A tryptophan at the start of a surface loop stood at the centre of the site where a nanobody was modelled against its target, a JAB domain-containing protein. All structures and binding changes described here were computed, and none was measured at the bench.

Target sequence: MPQLREYLTPGEERVGFILRSGEIVEVKNVCEKPEEGFEVSGDDLLKHLPEIVGTWHTHPSGSSNLSMEDMAGFLNWPDWEHFIVGQDGVTRYVVSEGDLLVA

Starting nanobody: QVQLVESGGGLVQAGDSLRLACAASGITFLLYVMGWFRQAPGKEREYIARIMPPGGRAYYADSVKGRYTISRDNAKNTAYLQMNSLKPEDTANYYCAAKDAPLSRRPADYPIYWGQGTQVTVSS

In silico complex, binder last:
Amino acid sequence: MPQLREYLTPGEERVGFILRSGEIVEVKNVCEKPEEGFEVSGDDLLKHLPEIVGTWHTHPSGSSNLSMEDMAGFLNWPDWEHFIVGQDGVTRYVVSEGDLLVA
Amino acid sequence: QVQLVESGGGLVQAGDSLRLACAASGITFLLYVMGWFRQAPGKEREYIARIMPPGGRAYYADSVKGRYTISRDNAKNTAYLQMNSLKPEDTANYYCAAKDAPLSRRPADYPIYWGQGTQVTVSS
């Protein structure tokens, strides 16, 4: 998903979905401190839920490596692929048997 | 207000099956992890199973793996626990639990909501 690199912008983390159609959708980051993390509202998640096949978010000041904090959110949604966009590029994570793997 | 109402408990014989239901209200069910726990007298509450939104991937404690099946019906806002090959050791108060499944890099501590429990008694 190299097209996700375009979303890496300074300051705040950006977040969104990848839909079954292949469409990339950005949603509002509703995190209290959006420069340090991300949160997707329940309403935005519910609105797209039938079509979501993956998520993406950006690390404006860091790598595409998986943090402990990212793991908790991704493990809640094991059917999806999860993309992190960092200064080093884009990394894809999948849930396998309750763990996250680079794919 | 969040409510989880368990049903389906009762007195059964060893080897019998029983199906518990947990009807949820006051939550957006599609966005919640649903789970089952049990507590026997004088013991700590024991994790049994959980089922993830929305696709229903399920995880089980080793103590019940192969005998219990958790499921969810998102249209009815209801989680189920099918219990097969019941043993006297399965006698306990069974609790439904629900926890928000946020998509967040740094999730806050989300409360676990609990039902009132439904008693399952397995006689030998």
């Amino acid at each position: 998903m190299p097209q996700l690199r375009e979303y890496l912008t300074p300051g705040e983390e950006r977040v969104g979905f990848i839909l079954r159609s292949g469409e990339i959708v950005e949603v509002k980051n509703v995190c209290e401190k959006p420069e340090e993390g991300f949160e997707v509202s329940g309403d935005d998640l519910l609105k797209h839920l039938p079509e979501i096949v993956g998520t993406w978010h950006t690390h404006p000041s860091g790598s595409s490596n998986l943090s402990m904090e990212d793991m908790a959110g991704f493990l809640n949604w094991p059917d999806w692929e999860h993309f992190i966009v960092g200064q080093d590029g884009v990394t894809r994570y999948v849930v396998s048997e309750g763990d996250l793997l680079v794919a | 207000q969040v409510q989880l109402v368990e049903s389906g408990g009762g007195l059964v014989q060893a080897g019998d099956s029983l199906r518990l239901a947990c009807a949820a209200s006051g939550i957006t069910f599609l966005l919640y992890v649903m789970g089952w726990f049990r507590q026997a007298p004088g013991k700590e509450r024991e994790y049994i199973a959980r089922i993830m939104p929305p696709g229903g991937r399920a995880y089980y404690a080793d103590s019940v793996k192969g005998r219990y099946t958790i499921s969810r019906d998102n249209a009815k806002n209801t989680a189920y626990l099918q219990m097969n090959s019941l043993k006297p050791e399965d006698t306990a108060n069974y609790y439904c639990a629900a926890k928000d499944a946020p998509l967040s890099r740094r999730p806050a501590d989300y409360p676990i909501y609990w039902g009132q429990g439904t008693q399952v008694t397995v006689s030998s």

Numbering runs sequentially along each chain rather than following an antibody scheme, and all mutations are the binder's.

Each of the nanobody's binding loops (CDRs) reached that tryptophan, target Trp77. CDR1 also lay against a helix bearing target Leu46, CDR2 met target Pro78 and Asp79, and CDR3 paired its backbone with target Phe38 and Val40. Each variant was built on and compared with the reference, the best design so far, initially this starting nanobody.

## Variant 1: L31F/P53F/G56S/Y110T

L31F/P53F/G56S/Y110T brought a large predicted loss and could not be placed reliably on the target. Binder Leu31 and Pro53 had rested against target Trp77, so phenylalanines may have crowded it, though no single mutation could be blamed.

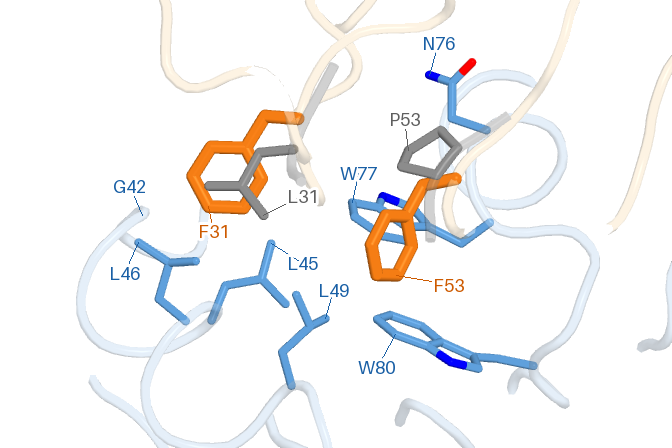
L31F and P53F near target Leu46 and Trp77, with old side chains gray, new ones orange and target residues blue. The close-ups each come from a single predicted structure, whose polar contacts are dashed; some don't hold up in repeat predictions, and the text doesn't count them.

## Variant 2: L30Y/L31I/A101V/R105H

The calculation strongly disfavored L30Y/L31I/A101V/R105H, giving no trustworthy complex. The original leucines had covered the target helix, binder Ala101 had met target Asn76 and Trp77, and binder Arg105 had formed salt bridges with target Glu13 and Asp70. With so much altered, the cause remained unresolved.

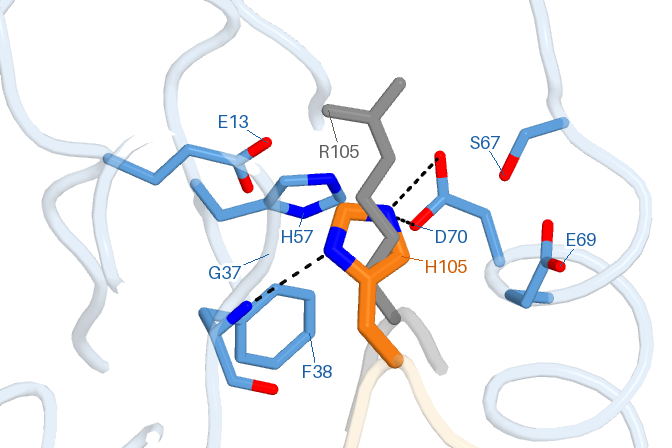
R105H among target Glu13, Phe38 and Asp70.

## Variant 3: R106N

R106N ranked about level with the reference and was not kept. Binder Arg106 had only grazed target Phe38 and Glu69, and asparagine still brushed Glu69. Despite some shifts in neighbouring contacts, this peripheral charge appeared dispensable.

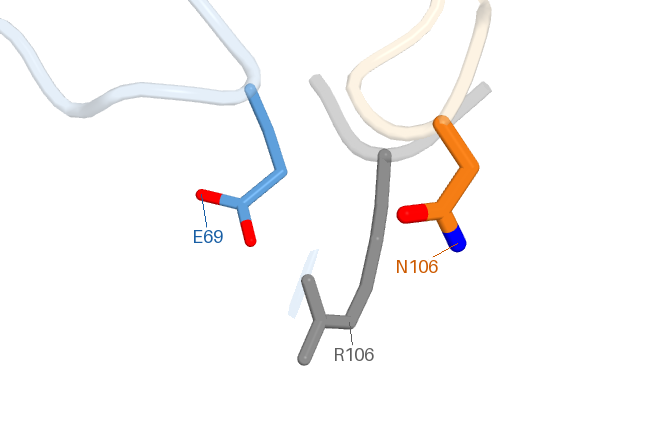
R106N beside target Glu69.

## Variant 4: R57W/R105L/R106H/P107F

R57W/R105L/R106H/P107F was a poorer predicted binder. Binder Trp57 traded a salt bridge to target Asp79 for a hydrogen bond, while binder Leu105 left arginine's acidic partners for target Ala72. Binder His106 and Phe107 found new contacts, but the backbone pairing with target Phe38 and Val40 disappeared, suggesting that CDR3 had slipped.

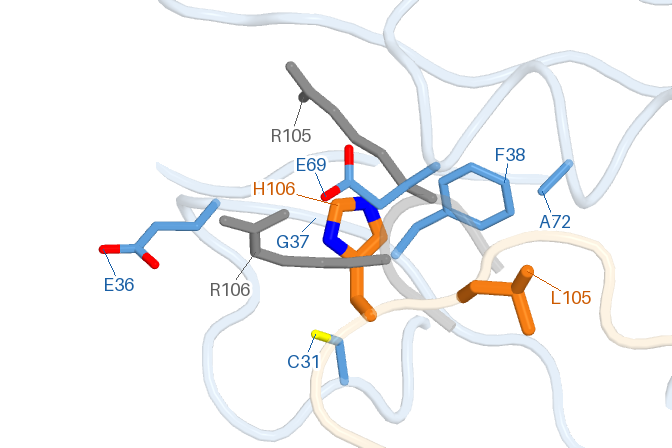
R105L and R106H near target Gly37, Glu69 and Ala72, with the old binder overlaid on the new pose.

## Variant 5: S104E

S104E left predicted binding essentially unchanged and was not adopted. Serine's hydrogen bond to the backbone of target Phe38 was lost, and glutamate sat against the like-charged target Glu39. Such changes usually carry a cost, so these contacts did not explain the tolerance.

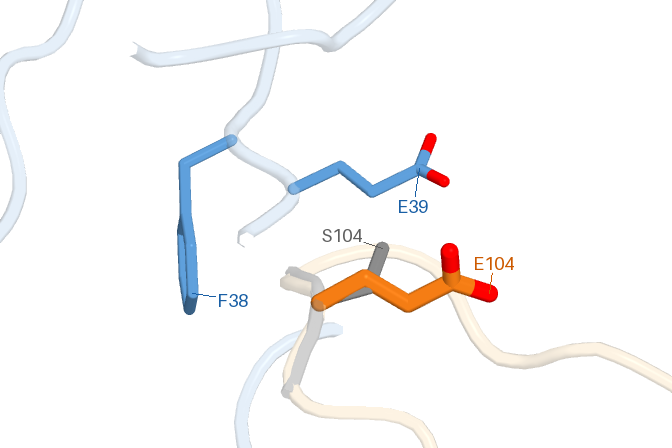
S104E beside target Phe38 and Glu39.

## Variant 6: M52R

M52R was predicted to weaken binding, and its placement became uncertain. Methionine had nestled against target Asn76 and Pro78, where a longer, charged side chain that prefers water was probably hard to accommodate.

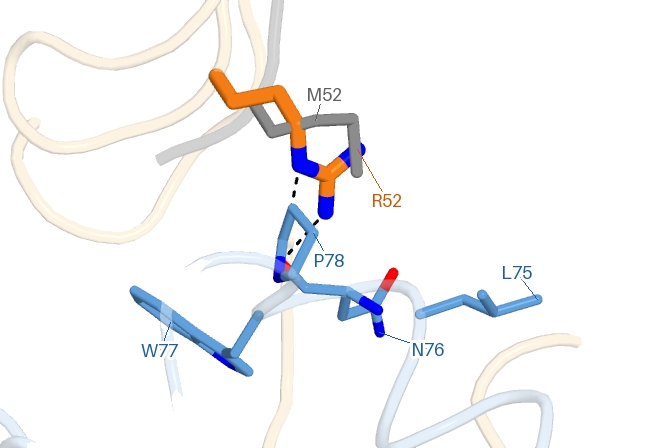
M52R near target Asn76, Trp77 and Pro78.

## Variant 7: L30Y

On its own, L30Y ranked lower. Tyrosine touched target Leu46 and Leu49 as leucine had, but neighbouring binder Leu31 lost contact with target Gly42. The larger ring may have disturbed how CDR1 sat on the helix.

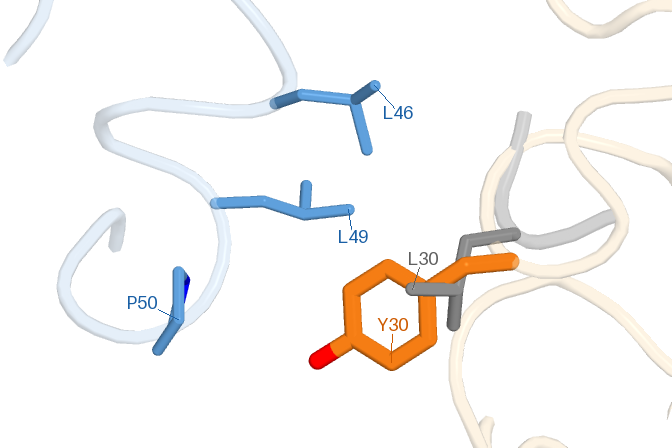
L30Y against target Leu46 and Leu49.

## Variant 8: R57K

The calculation was indifferent to R57K, so arginine stayed. Lysine still leaned on target Pro78, without arginine's hydrogen bond to that backbone or its salt bridge to target Asp79. Those links may have contributed little, or been offset by a new hydrogen bond from binder Arg105 to target His59.

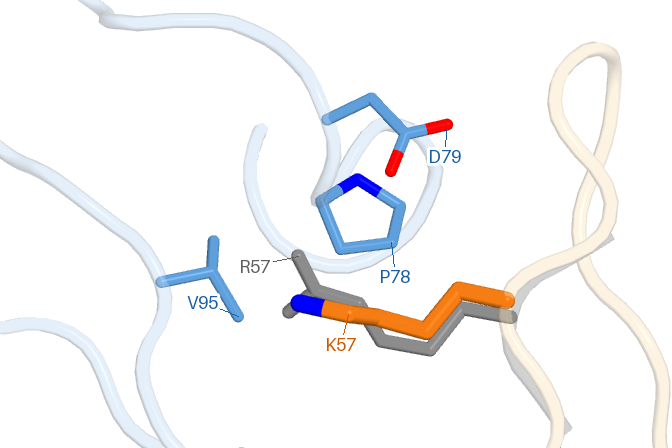
R57K beside target Pro78 and Asp79.

## Variant 9: L30I/G56D/R57G/L103D

L30I/G56D/R57G/L103D ranked far lower and yielded no dependable binding geometry. Binder Leu103 had been tucked against target Phe38, Val40 and Thr55, where stripping water from an aspartate would be costly. Binder Asp56 might also have repelled target Asp79, but the effects could not be separated.

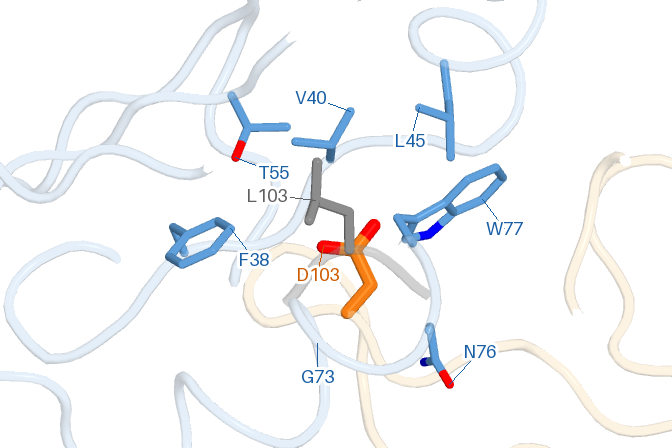
L103D near target Phe38, Val40 and Thr55, with the variant overlaid on the earlier design's pose.

## Variant 10: L103Q

L103Q produced a predicted loss and left the complex poorly defined. Glutamine is close to leucine in size but ends in a polar amide, so the pocket by target Phe38 and Val40 seemed to need a hydrophobic occupant.

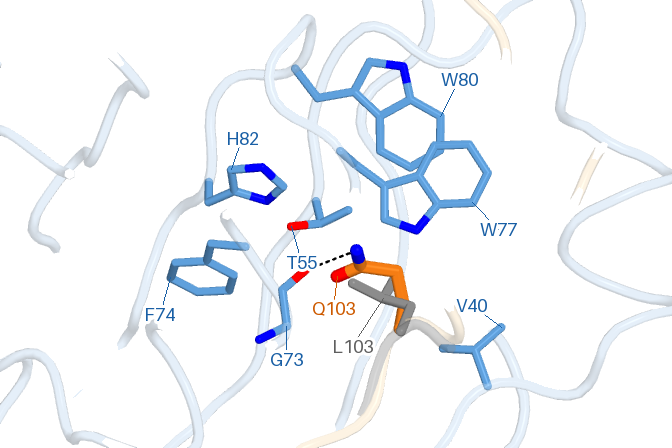
L103Q among target Val40, Thr55 and Trp77.

## Variant 11: Y110E

Y110E was favored by the calculation and became the reference. Tyrosine had skimmed target Glu39, whereas glutamate made no lasting target contact. Elsewhere, binder Leu103 gained contact with target Trp77, and binder Arg105 with target Glu69, suggesting an indirect effect on how CDR3 settled.

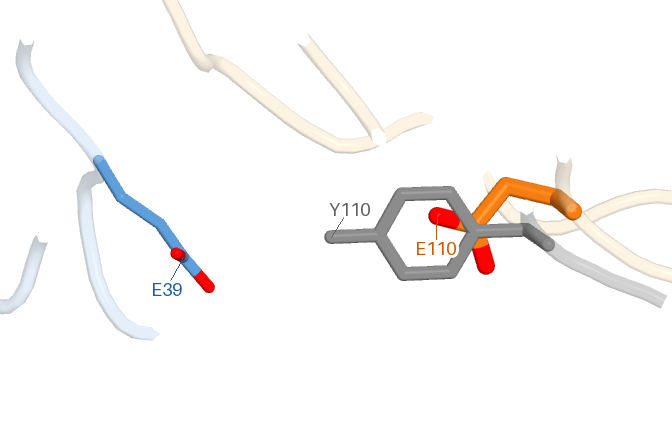
Y110E near target Glu39.

## Variant 12: R105L

Against the new reference, R105L was disfavored. Leucine preserved the backbone hydrogen bond with target Phe38 and much of the packing, but could not form arginine's salt bridges with target Glu13 and Asp70. A purely hydrophobic side chain apparently suited this acidic patch less well.

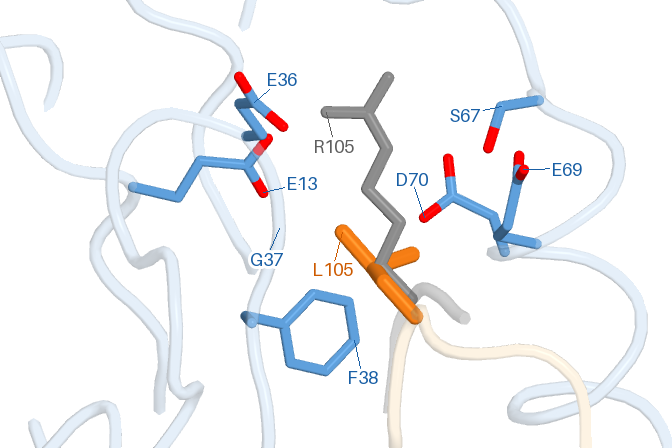
R105L among target Glu13, Phe38 and Asp70.

## Variant 13: L31F/S104H/R105K/R106L

L31F/S104H/R105K/R106L was predicted to weaken binding sharply. Binder Phe31 kept leucine's partners, but binder Lys105, though still positive, lost the salt bridges and the backbone bond to target Phe38. Binder Leu103 also lost its backbone bond to target Val40. Disrupted CDR3 pairing was a plausible cause, whichever mutations triggered it.

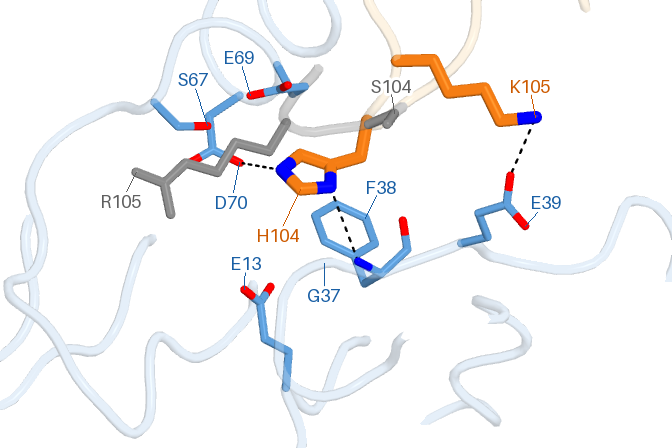
R105K and S104H near target Phe38, Glu39 and Asp70, with the old binder overlaid on the new pose.

## Variant 14: Y59V

Y59V made a poorer predicted binder. Tyrosine had rested on target Gly98 at the edge of the site, and valine had no persistent partner. It was probably too short to span the gap.

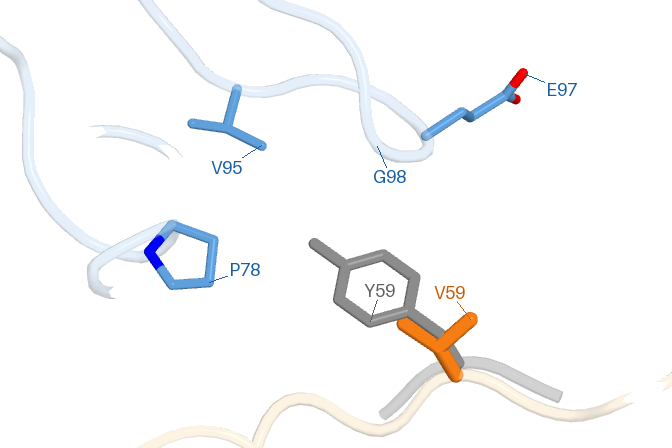
Y59V near target Val95, Glu97 and Gly98.

## Variant 15: P54T/P102G/P107A/E110Y

P54T/P102G/P107A/E110Y gave a predicted gain and was carried forward as the reference, undoing Y110E. Binder Thr54 kept contact with target Trp77 but not Leu49, and binder Ala107 stayed on target Ala72. Binder Gly102 lacked proline's backbone hydrogen bond to target Asn76, and the restored tyrosine merely brushed target Glu39.

The contacts, mostly losses, did not account for the gain. Proline restricts backbone shape, so replacing it may have relieved strain in the loops, but no mutation was isolated.

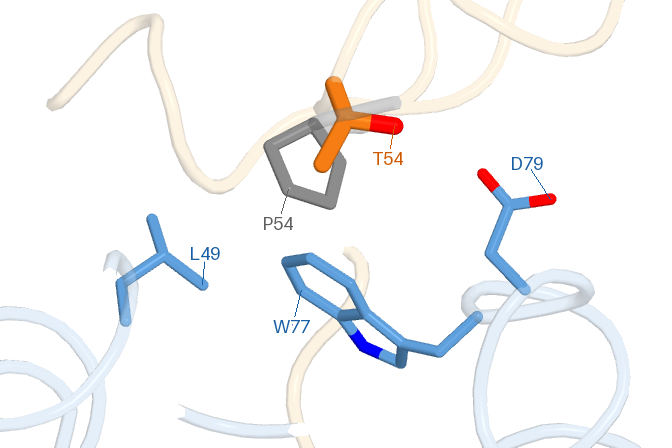
P54T near target Leu49, Trp77 and Asp79.

## Variant 16: V33F/Y59V/L103M/Y110Q

V33F/Y59V/L103M/Y110Q was heavily disfavored. Binder Phe33 pressed on target Asn76, which binder Met52 no longer touched. Binder Met103 kept the backbone bond to target Val40, but it and binder Leu31 were now out of contact with target Trp77. Y59V had already ranked lower alone, so methionine could not be singled out.

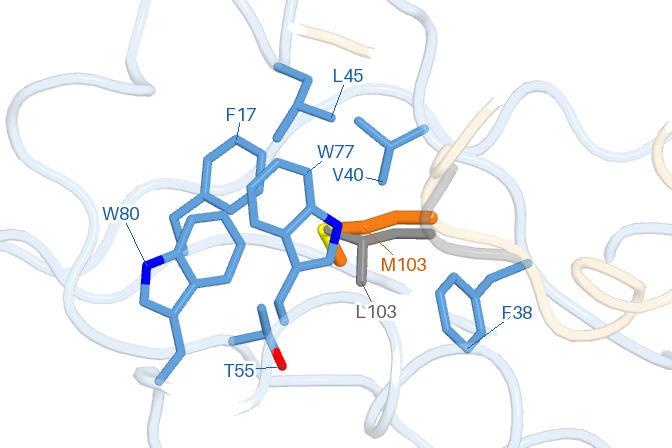
L103M among target Phe38, Val40, Thr55 and Trp77.

## Variant 17: P53A/S104G/R105H/Y110H

P53A/S104G/R105H/Y110H was predicted to strengthen binding and became the reference. Binder Ala53 remained on target Trp77, while binder Gly104 touched the target lightly and His110 made no consistent contact. Binder His105 kept the backbone bond to target Phe38, added one to Glu39 and lay against Glu69. The arginine it replaced had already lost its salt bridges in the preceding reference, perhaps making the exchange cheap.

Nearby, the backbone of binder Gly102 gained hydrogen bonds to target Asn76 and Trp77, and that of binder Ala101 switched from Trp77 to Asn76, although binder Leu31 lost some packing. A more pliable CDR3 may have fitted better, but the credit belonged to the whole set.

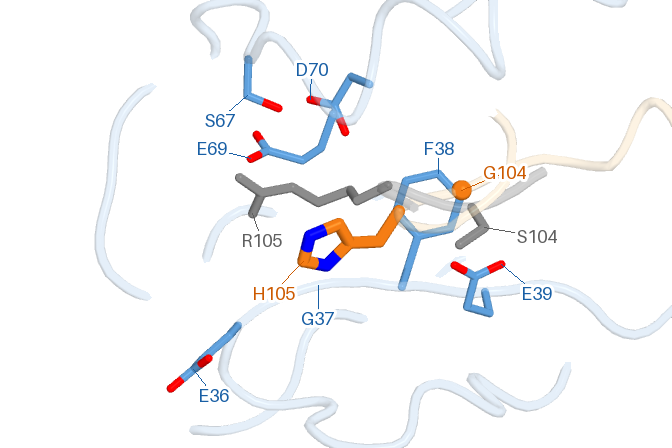
R105H and S104G near target Phe38, Glu39 and Glu69.

## The resulting design and what the target wants

Variant 17 was the best overall and ranked far higher than the start, carrying P53A/P54T/P102G/S104G/R105H/P107A/Y110H.

Final sequence: QVQLVESGGGLVQAGDSLRLACAASGITFLLYVMGWFRQAPGKEREYIARIMATGGRAYYADSVKGRYTISRDNAKNTAYLQMNSLKPEDTANYYCAAKDAGLGHRAADHPIYWGQGTQVTVSS

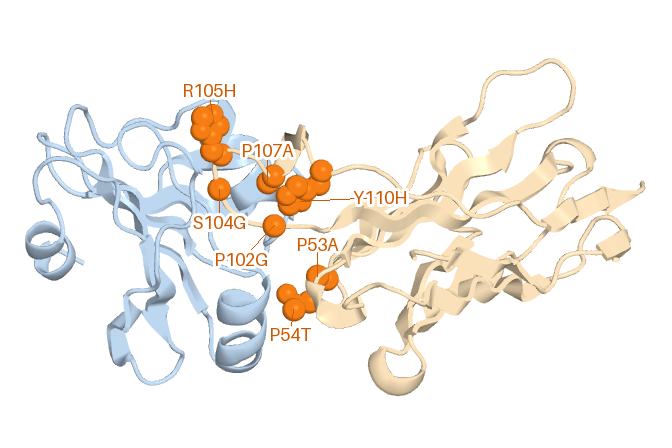
The final complex, with the target pale blue, the binder pale orange and side chains that differ from the start as orange spheres.

The predictions favored a CDR3 whose backbone bonded to target Phe38, Val40, Asn76 and Trp77, with leucine at binder position 103 filling the hydrophobic pocket. Around it, they preferred binder Leu30 on the helix, Met52 against target Asn76 and Pro78, and tyrosine over valine at 59. Small residues at binder positions 53, 54, 102, 104 and 107, mostly replacing prolines, were favored, though only in combinations. Binder position 105 suited arginine or, in the remodelled loop, histidine, while 57 accepted either arginine or lysine, and 106 and 110 allowed some variation.

The calculations argued against a polar residue at binder position 103, arginine at 52, tyrosine at 30 and leucine at 105, and against combinations that pulled the CDR3 backbone away from target Phe38 and Val40.